# Side-chain swaps in a minibinder against a bacterial protein

The starting design was a helical minibinder of 89 residues that laid its third and fourth helices against a mostly helical face of its target, a bacterial large polyvalent protein-associated domain-containing protein. Every structure and binding effect described here was computed, not measured.

Target sequence: MSTCTIPTEENGRVTLADVVNRDKRFRYMLLSRLQSDCDYYLHYGERHPKGLWAGDEALQIEFMTKLYESFKADEKPEWLTMEQIRRYAAEMLGTGS

Starting binder: LLKELRELLKEVRKLKEEFETKGIAPSKKTMKRVIKELKELLKGVENEKFRQFILKNIAKIDLDNPEEFLMLAESLIEKVTMGEERANQ

Folding the sequences together gives this model.
Amino acid sequence: MSTCTIPTEENGRVTLADVVNRDKRFRYMLLSRLQSDCDYYLHYGERHPKGLWAGDEALQIEFMTKLYESFKADEKPEWLTMEQIRRYAAEMLGTGS
Amino acid sequence: LLKELRELLKEVRKLKEEFETKGIAPSKKTMKRVIKELKELLKGVENEKFRQFILKNIAKIDLDNPEEFLMLAESLIEKVTMGEERANQ
């Protein structure tokens, strides 16, 4: 049972363990996709959660955070910081502080 | 426009399933064709800023990585399709 599962509208069945234990290339790709979904949600998707990979604002942020944290310090992506993830969380969850 | 977007989405999902179940990666020619078709369909999208957002994200796709292509292309085509569905409500 080694099949790579890529979530769709049914991603509620995919756990954090399923994604953070994947290979590094997959984790970078998924994190990039999660960021793009947030940008879409905020600027073009009228804040509808259907466009989010995780299907829910809080889950989206949790997956982004855990994927980011799954990388060692010298392997963190150059194109995303934890501060940016916190900004997405504030804007998407309605808590500016 | 919607019909063509839905057919393209269906094609990418089929390619993704073949990759996941059989390990068969789409050729670079196939990946470039899908991108070309999406760009042509984007000409029918009236929102210029949204079109540029999609184009910017298309440019980030690494064609040497079929798994990345499949996942990102599906996502982008789906977003365009959803936007067109709202426009036609």

On binder helix 3, F50 and F53 rested against the target's Y40 and Y44, while N57 hydrogen-bonded to target S36. On helix 4, E68 and M71 covered target M29, L72 and S75 met target R33, and K79 formed a salt bridge with target D37. Farther along, binder M82 and R86 reached the target's K50 and E46, respectively. Each round altered the current lead, meaning the best design up to that point.

## Round 1: S75D

Binder S75, on helix 4, lay against target R33 and hydrogen-bonded to both it and target D37. It was swapped for aspartate. The variant's predicted affinity was higher than that of the starting design, making it the current lead.

The aspartate formed a salt bridge with R33, and binder K79 gained a hydrogen bond to the backbone of target G51 while easing away from D37. A short acid beside the arginine apparently outweighed the cost of approaching the negative D37.

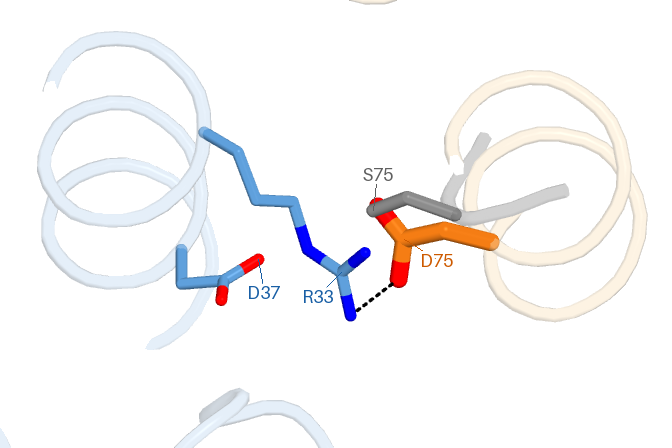
S75D beside target R33 and D37, with the old side chain in gray, the new one in orange and target residues in blue. Each close-up shows one of several predicted models, with close polar atoms joined by dashes; only those that persist from model to model count as bonds in the text.

## Round 2: K49V

Valine replaced binder K49 on helix 3, which touched target Y44 and made a backbone hydrogen bond to it. With K49V present, the binder's hold was predicted to loosen, and the swap was dropped.

Valine still touched Y44, but the hydrogen bond disappeared. Its branching close to the backbone suits helices poorly and may have shifted the local geometry.

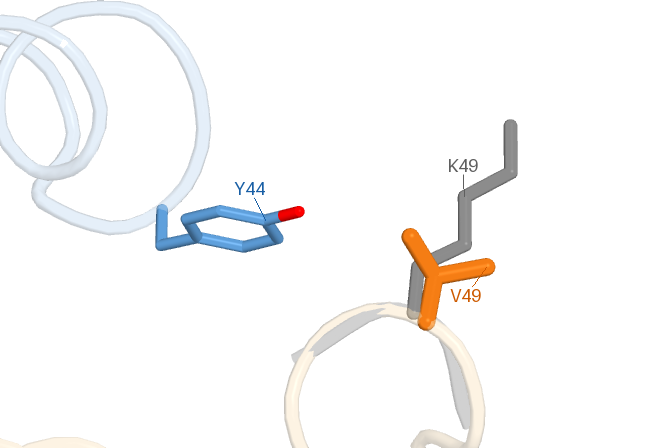
K49V beside target Y44.

## Round 3: F53W

Binder F53, on helix 3, nestled among target S36, D39, Y40 and Y44. Once it became tryptophan, the modelled complex was less stable, so phenylalanine stayed.

The larger ring reached the same neighbors, but binder K60 lost its hydrogen bond to target S32. The added bulk may have nudged the helix out of position.

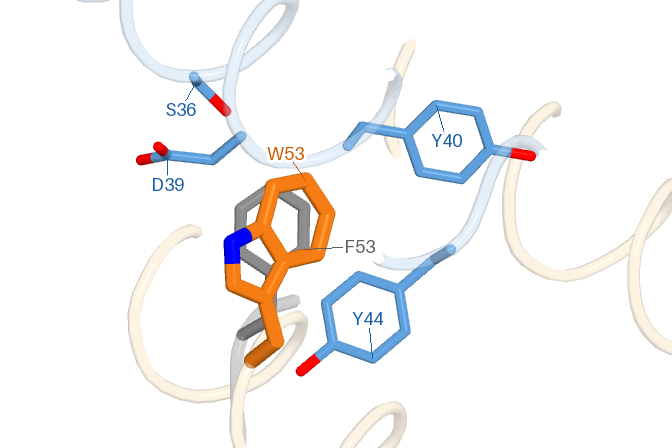
F53W among target S36, D39, Y40 and Y44.

## Round 4: N65K

Binder N65, in the loop between helices 3 and 4, leaned on target R25. Carrying lysine there, the binder formed a weaker predicted interaction than the current lead did, and the swap was discarded.

The lysine still lay against R25. Bringing positive charges together was a plausible source of the penalty.

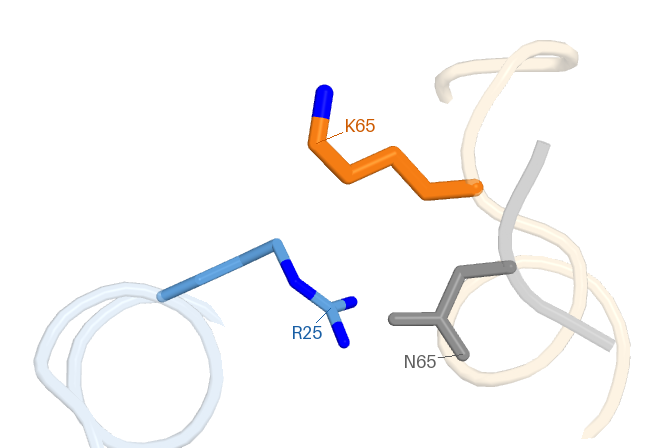
N65K next to target R25.

## Round 5: L72M

Methionine replaced binder L72, which sat on helix 4 against target M29 and R33. The computed verdict was that binding worsened, and leucine was retained.

Methionine kept only the R33 contact. Binder F53 also parted from target S36, and binder K60 lost its hydrogen bond to target S32. Leucine's compact, branched shape probably filled this spot better than a flexible chain.

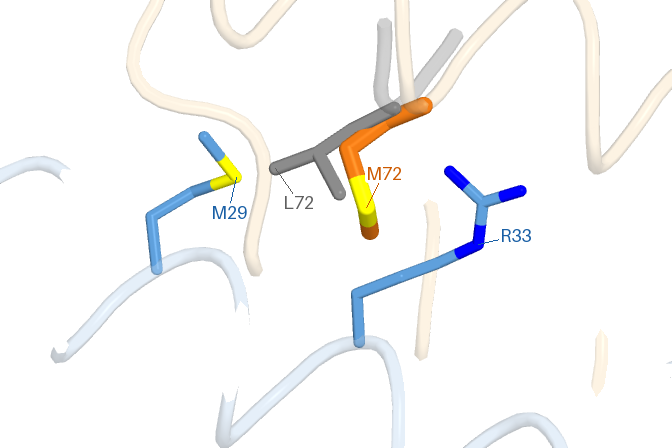
L72M with target M29 and R33.

## Round 6: E20K/D62K

Two binder acids became lysines. E20, on helix 1, had no lasting contact with the target, whereas loop residue D62 formed a salt bridge with target R25. In silico, the pair raised affinity, and both swaps entered the current lead.

Binder K20 remained out of contact and K62 only grazed R25. Binder D64 took over the salt bridge as N65 lost touch with the arginine. The loop may have found a better arrangement, but neither swap was tested alone, so neither could be given the credit.

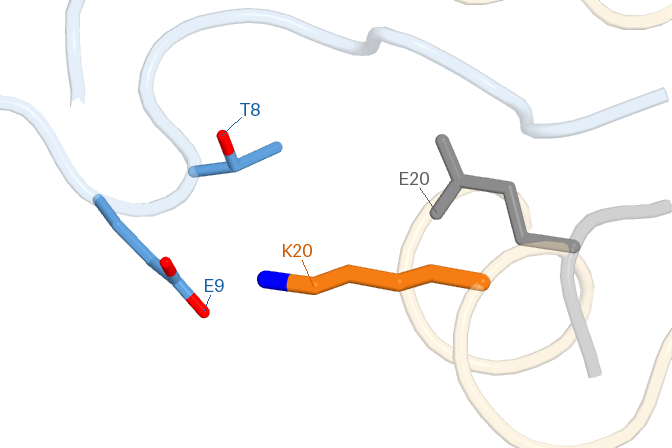
E20K, shown with target T8 and E9.

## Round 7: M71H

Binder M71, on helix 4, rested against target M29 and was changed to histidine. Predicted affinity for this variant was far lower than for the current lead, which stood.

Histidine kept the M29 contact and added a hydrogen bond to target R33, so the contacts did not explain the large loss. One possibility is the cost of burying a polar ring where a greasy side chain had been.

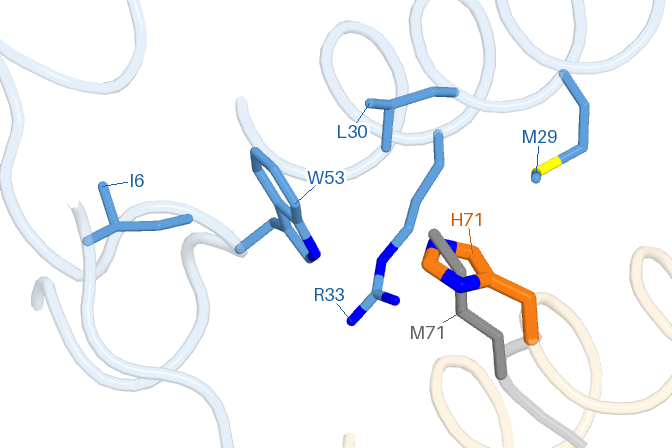
M71H amid target I6, M29, L30, R33 and W53.

## Round 8: M82D

Toward the end of helix 4, binder M82 lay against target K50. With aspartate in its place, the binder's hold was predicted to tighten, and M82D was carried forward.

The aspartate formed a salt bridge with K50. That pairing may have helped, though so might simply removing a long, flexible methionine from beside a charged target loop.

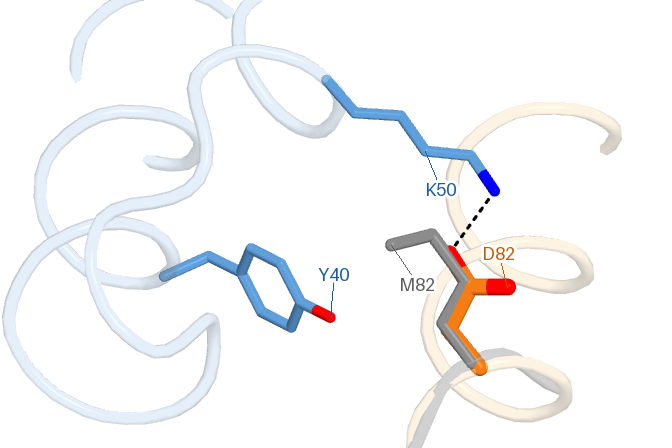
M82D near target Y40 and K50.

## Round 9: N57I/K60Q

On binder helix 3, N57 hydrogen-bonded to target S36, and K60 to target S32. When they became isoleucine and glutamine, respectively, the complex was computed to be less stable. Neither swap was kept.

Isoleucine touched S36 but could not hydrogen-bond to it, and glutamine hardly reached S32. The serine hydroxyls probably preferred their earlier partners, although the loss could not be divided between the swaps.

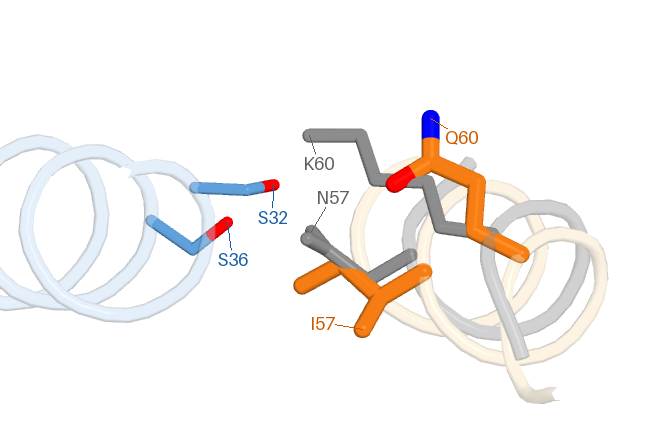
N57I/K60Q opposite target S32 and S36.

## Round 10: L72F

Binder L72, still against target M29 and R33, was swapped for phenylalanine. Carrying L72F, the binder made a far weaker predicted interaction than the current lead, and the swap was rejected.

The ring touched the same target residues, so the contacts alone offered no explanation. Taken with L72M, the result suggested that shape mattered here beyond being hydrophobic.

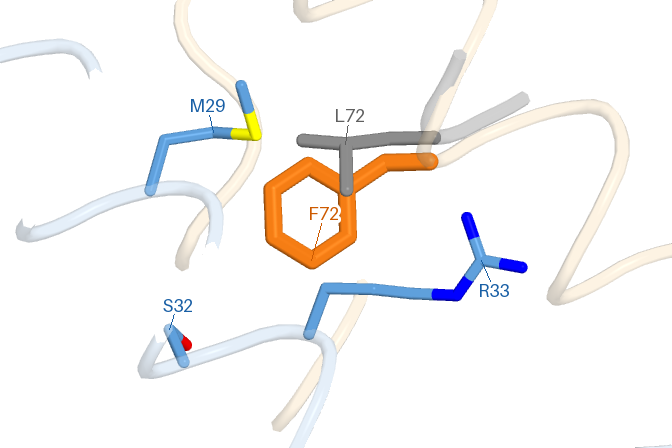
L72F beside target M29, S32 and R33.

## Round 11: K49L/D64I

Leucine replaced binder K49, with its contact and backbone hydrogen bond to target Y44, and isoleucine replaced binder D64, the loop's salt-bridge partner for target R25. Predicted binding worsened, leaving the current lead unchanged.

Leucine merely brushed Y44, without the hydrogen bond, and isoleucine made no persistent contact. Either loss could have mattered. Valine had given up the same bond, hinting that lysine helped seat this part of helix 3.

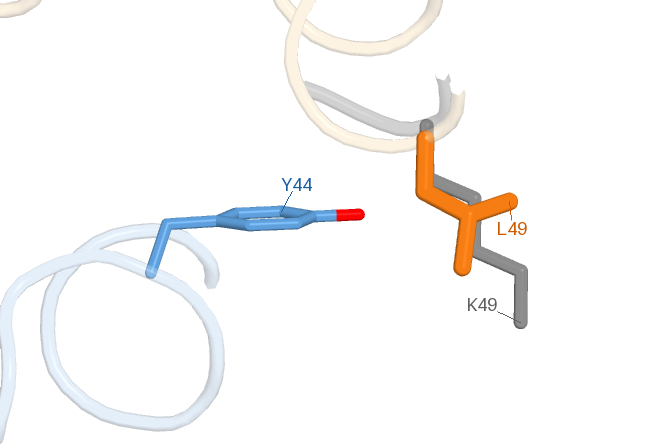
K49L next to target Y44.

## Round 12: D82I

Binder D82, salt-bridged to target K50, became isoleucine. In silico, this left affinity about the same, and the current lead kept its aspartate.

Isoleucine only skimmed target Y40. The salt bridge vanished, as did hydrogen bonds from binder K79 and R86 to the target backbone at G51 and Y44. The contacts did not explain this tolerance, which suggested that the earlier gain owed more to removing methionine than to adding charge.

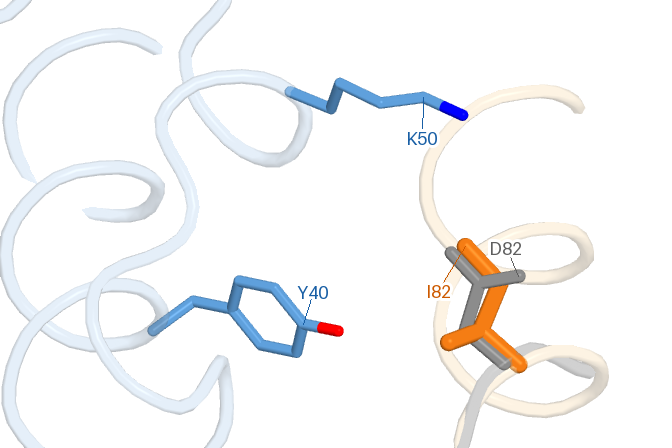
D82I near target Y40 and K50.

## Round 13: F53S

Serine replaced binder F53, whose ring now lay against target D39, Y40 and Y44. The variant's computed affinity was far below that of the current lead, and it was set aside.

Serine made no sustained contact. Binder K49 also let go of Y44, and binder E67 lost its salt bridge with target R22, while new contacts from binder K79 and D82 did not compensate. The phenyl ring appeared to anchor the surrounding interface, with a size that neither serine nor tryptophan matched.

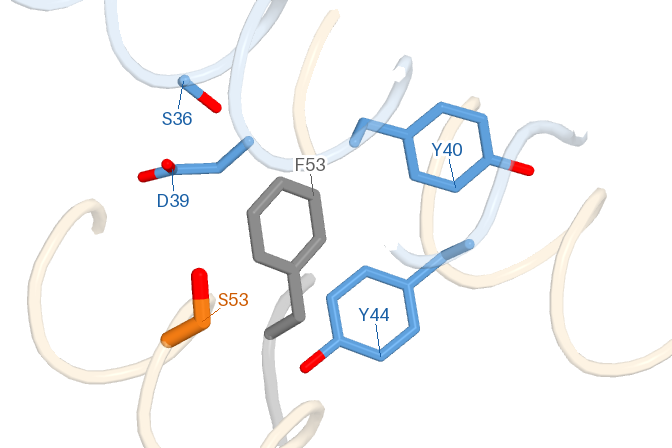
F53S among target S36, D39, Y40 and Y44.

## Round 14: D75E

Binder D75 formed a salt bridge with target R33 while lying close to target D37. With glutamate there, the binder's hold was predicted to loosen greatly, so aspartate remained.

Glutamate had the same charge and the same contacts, which left the drop unexplained. Its extra methylene may have crowded a site with room only for a short side chain.

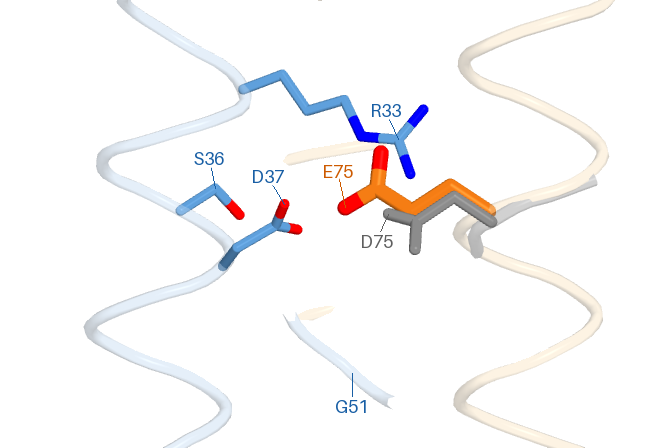
D75E with target R33, S36, D37 and G51.

## Round 15: D75Y

The same binder aspartate, paired with target R33, was next changed to tyrosine. With D75Y, the modelled complex was much less stable, and the swap went no further.

Tyrosine lay against R33 but could not supply the salt bridge, and binder K49 lost its packing against target Y44. New contacts from binder D82 to target Y40 and binder R86 to target G45 did not offset this. Since glutamate had also fared badly, bulk probably mattered as well as charge.

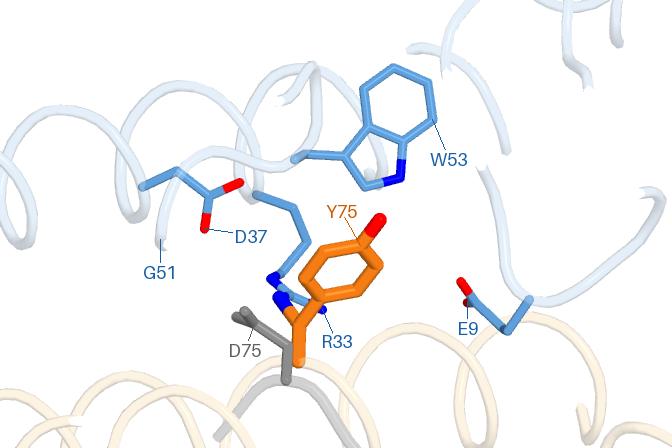
D75Y amid target E9, R33, D37, G51 and W53.

## Round 16: L72M

Methionine was tried again in place of binder L72, which touched target M29 and R33, now in a design that also held E20K/D62K/M82D. The predicted interaction was weaker than that of the current lead, and leucine stayed.

This time methionine kept M29 and lost R33, the reverse of round 5. In both backgrounds it seemed unable to span the neighbors that leucine reached together.

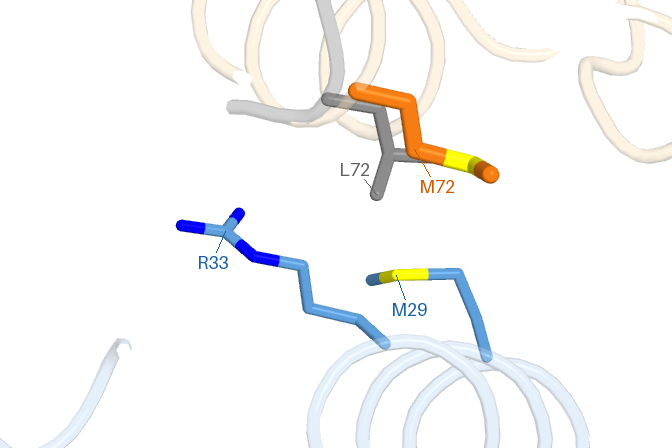
L72M alongside target M29 and R33.

## Round 17: E78Y

Binder E78, on helix 4, formed a salt bridge with target K50 and was swapped for tyrosine. The computed verdict was that binding held roughly steady, and the swap was not adopted.

Tyrosine settled against target G51. Neither it nor binder D82 now bridged to K50, and binder K79 lost its bond to the G51 backbone. However, binder K79 and D82 gained hydrogen bonds to target Y40, as did binder R86 to target H48. The gains and losses may have cancelled.

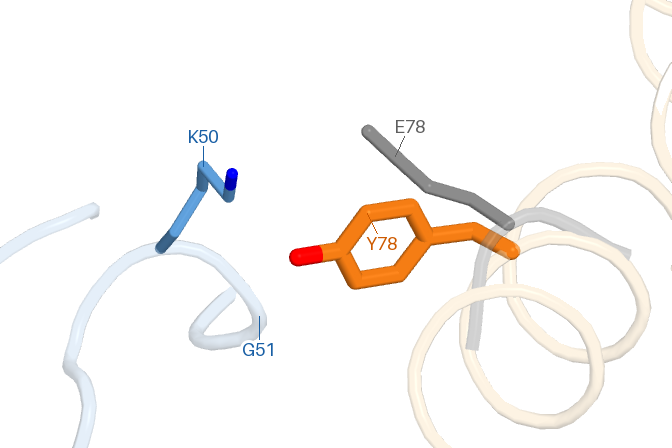
E78Y beside target K50 and G51.

## The design carrying E20K/D62K/S75D/M82D

The best design combined the swaps from rounds 1, 6 and 8. It was predicted to bind far better than the starting design, and its interface was modelled with confidence.

Final binder: LLKELRELLKEVRKLKEEFKTKGIAPSKKTMKRVIKELKELLKGVENEKFRQFILKNIAKIKLDNPEEFLMLAEDLIEKVTDGEERANQ

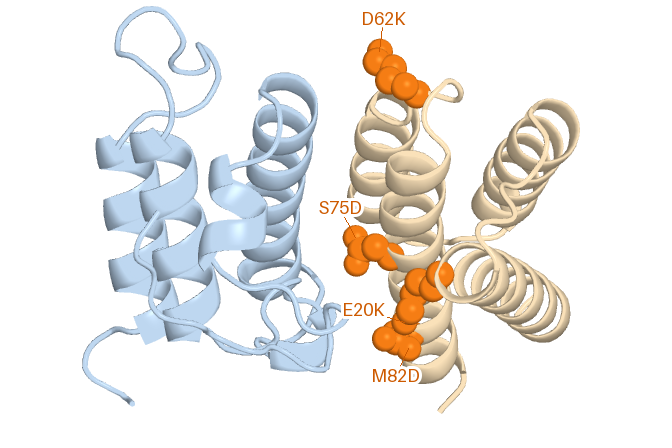
The whole final complex, with the target in pale blue, the binder in pale orange and side chains that differ from the start as orange spheres.

## What this target wants from a binder

The predictions favored a closely fitted center. That meant phenylalanine at binder position 53 against target D39, Y40 and Y44, methionine at 71 against target M29, leucine at 72 across target M29 and R33, and a short acid, aspartate, at 75 beside target R33. Each of these positions suffered a large predicted loss with at least one replacement.

Around that center, they favored polar partners: binder N57 and K60 for target S36 and S32, binder K49 for target Y44, and binder D64 for target R25. Much of this evidence came from paired swaps, as did the benefit of E20K/D62K. The edge near target K50 was more forgiving, accepting glutamate or tyrosine at binder position 78, and aspartate or isoleucine at 82.

The predictions argued against enlarging or shrinking binder residue 53, putting histidine at 71, using methionine or phenylalanine at 72, lengthening residue 75, or placing lysine at 65 against target R25. At the center, keeping the same contacts was not enough, and side-chain size and shape appeared to matter as much as chemical class.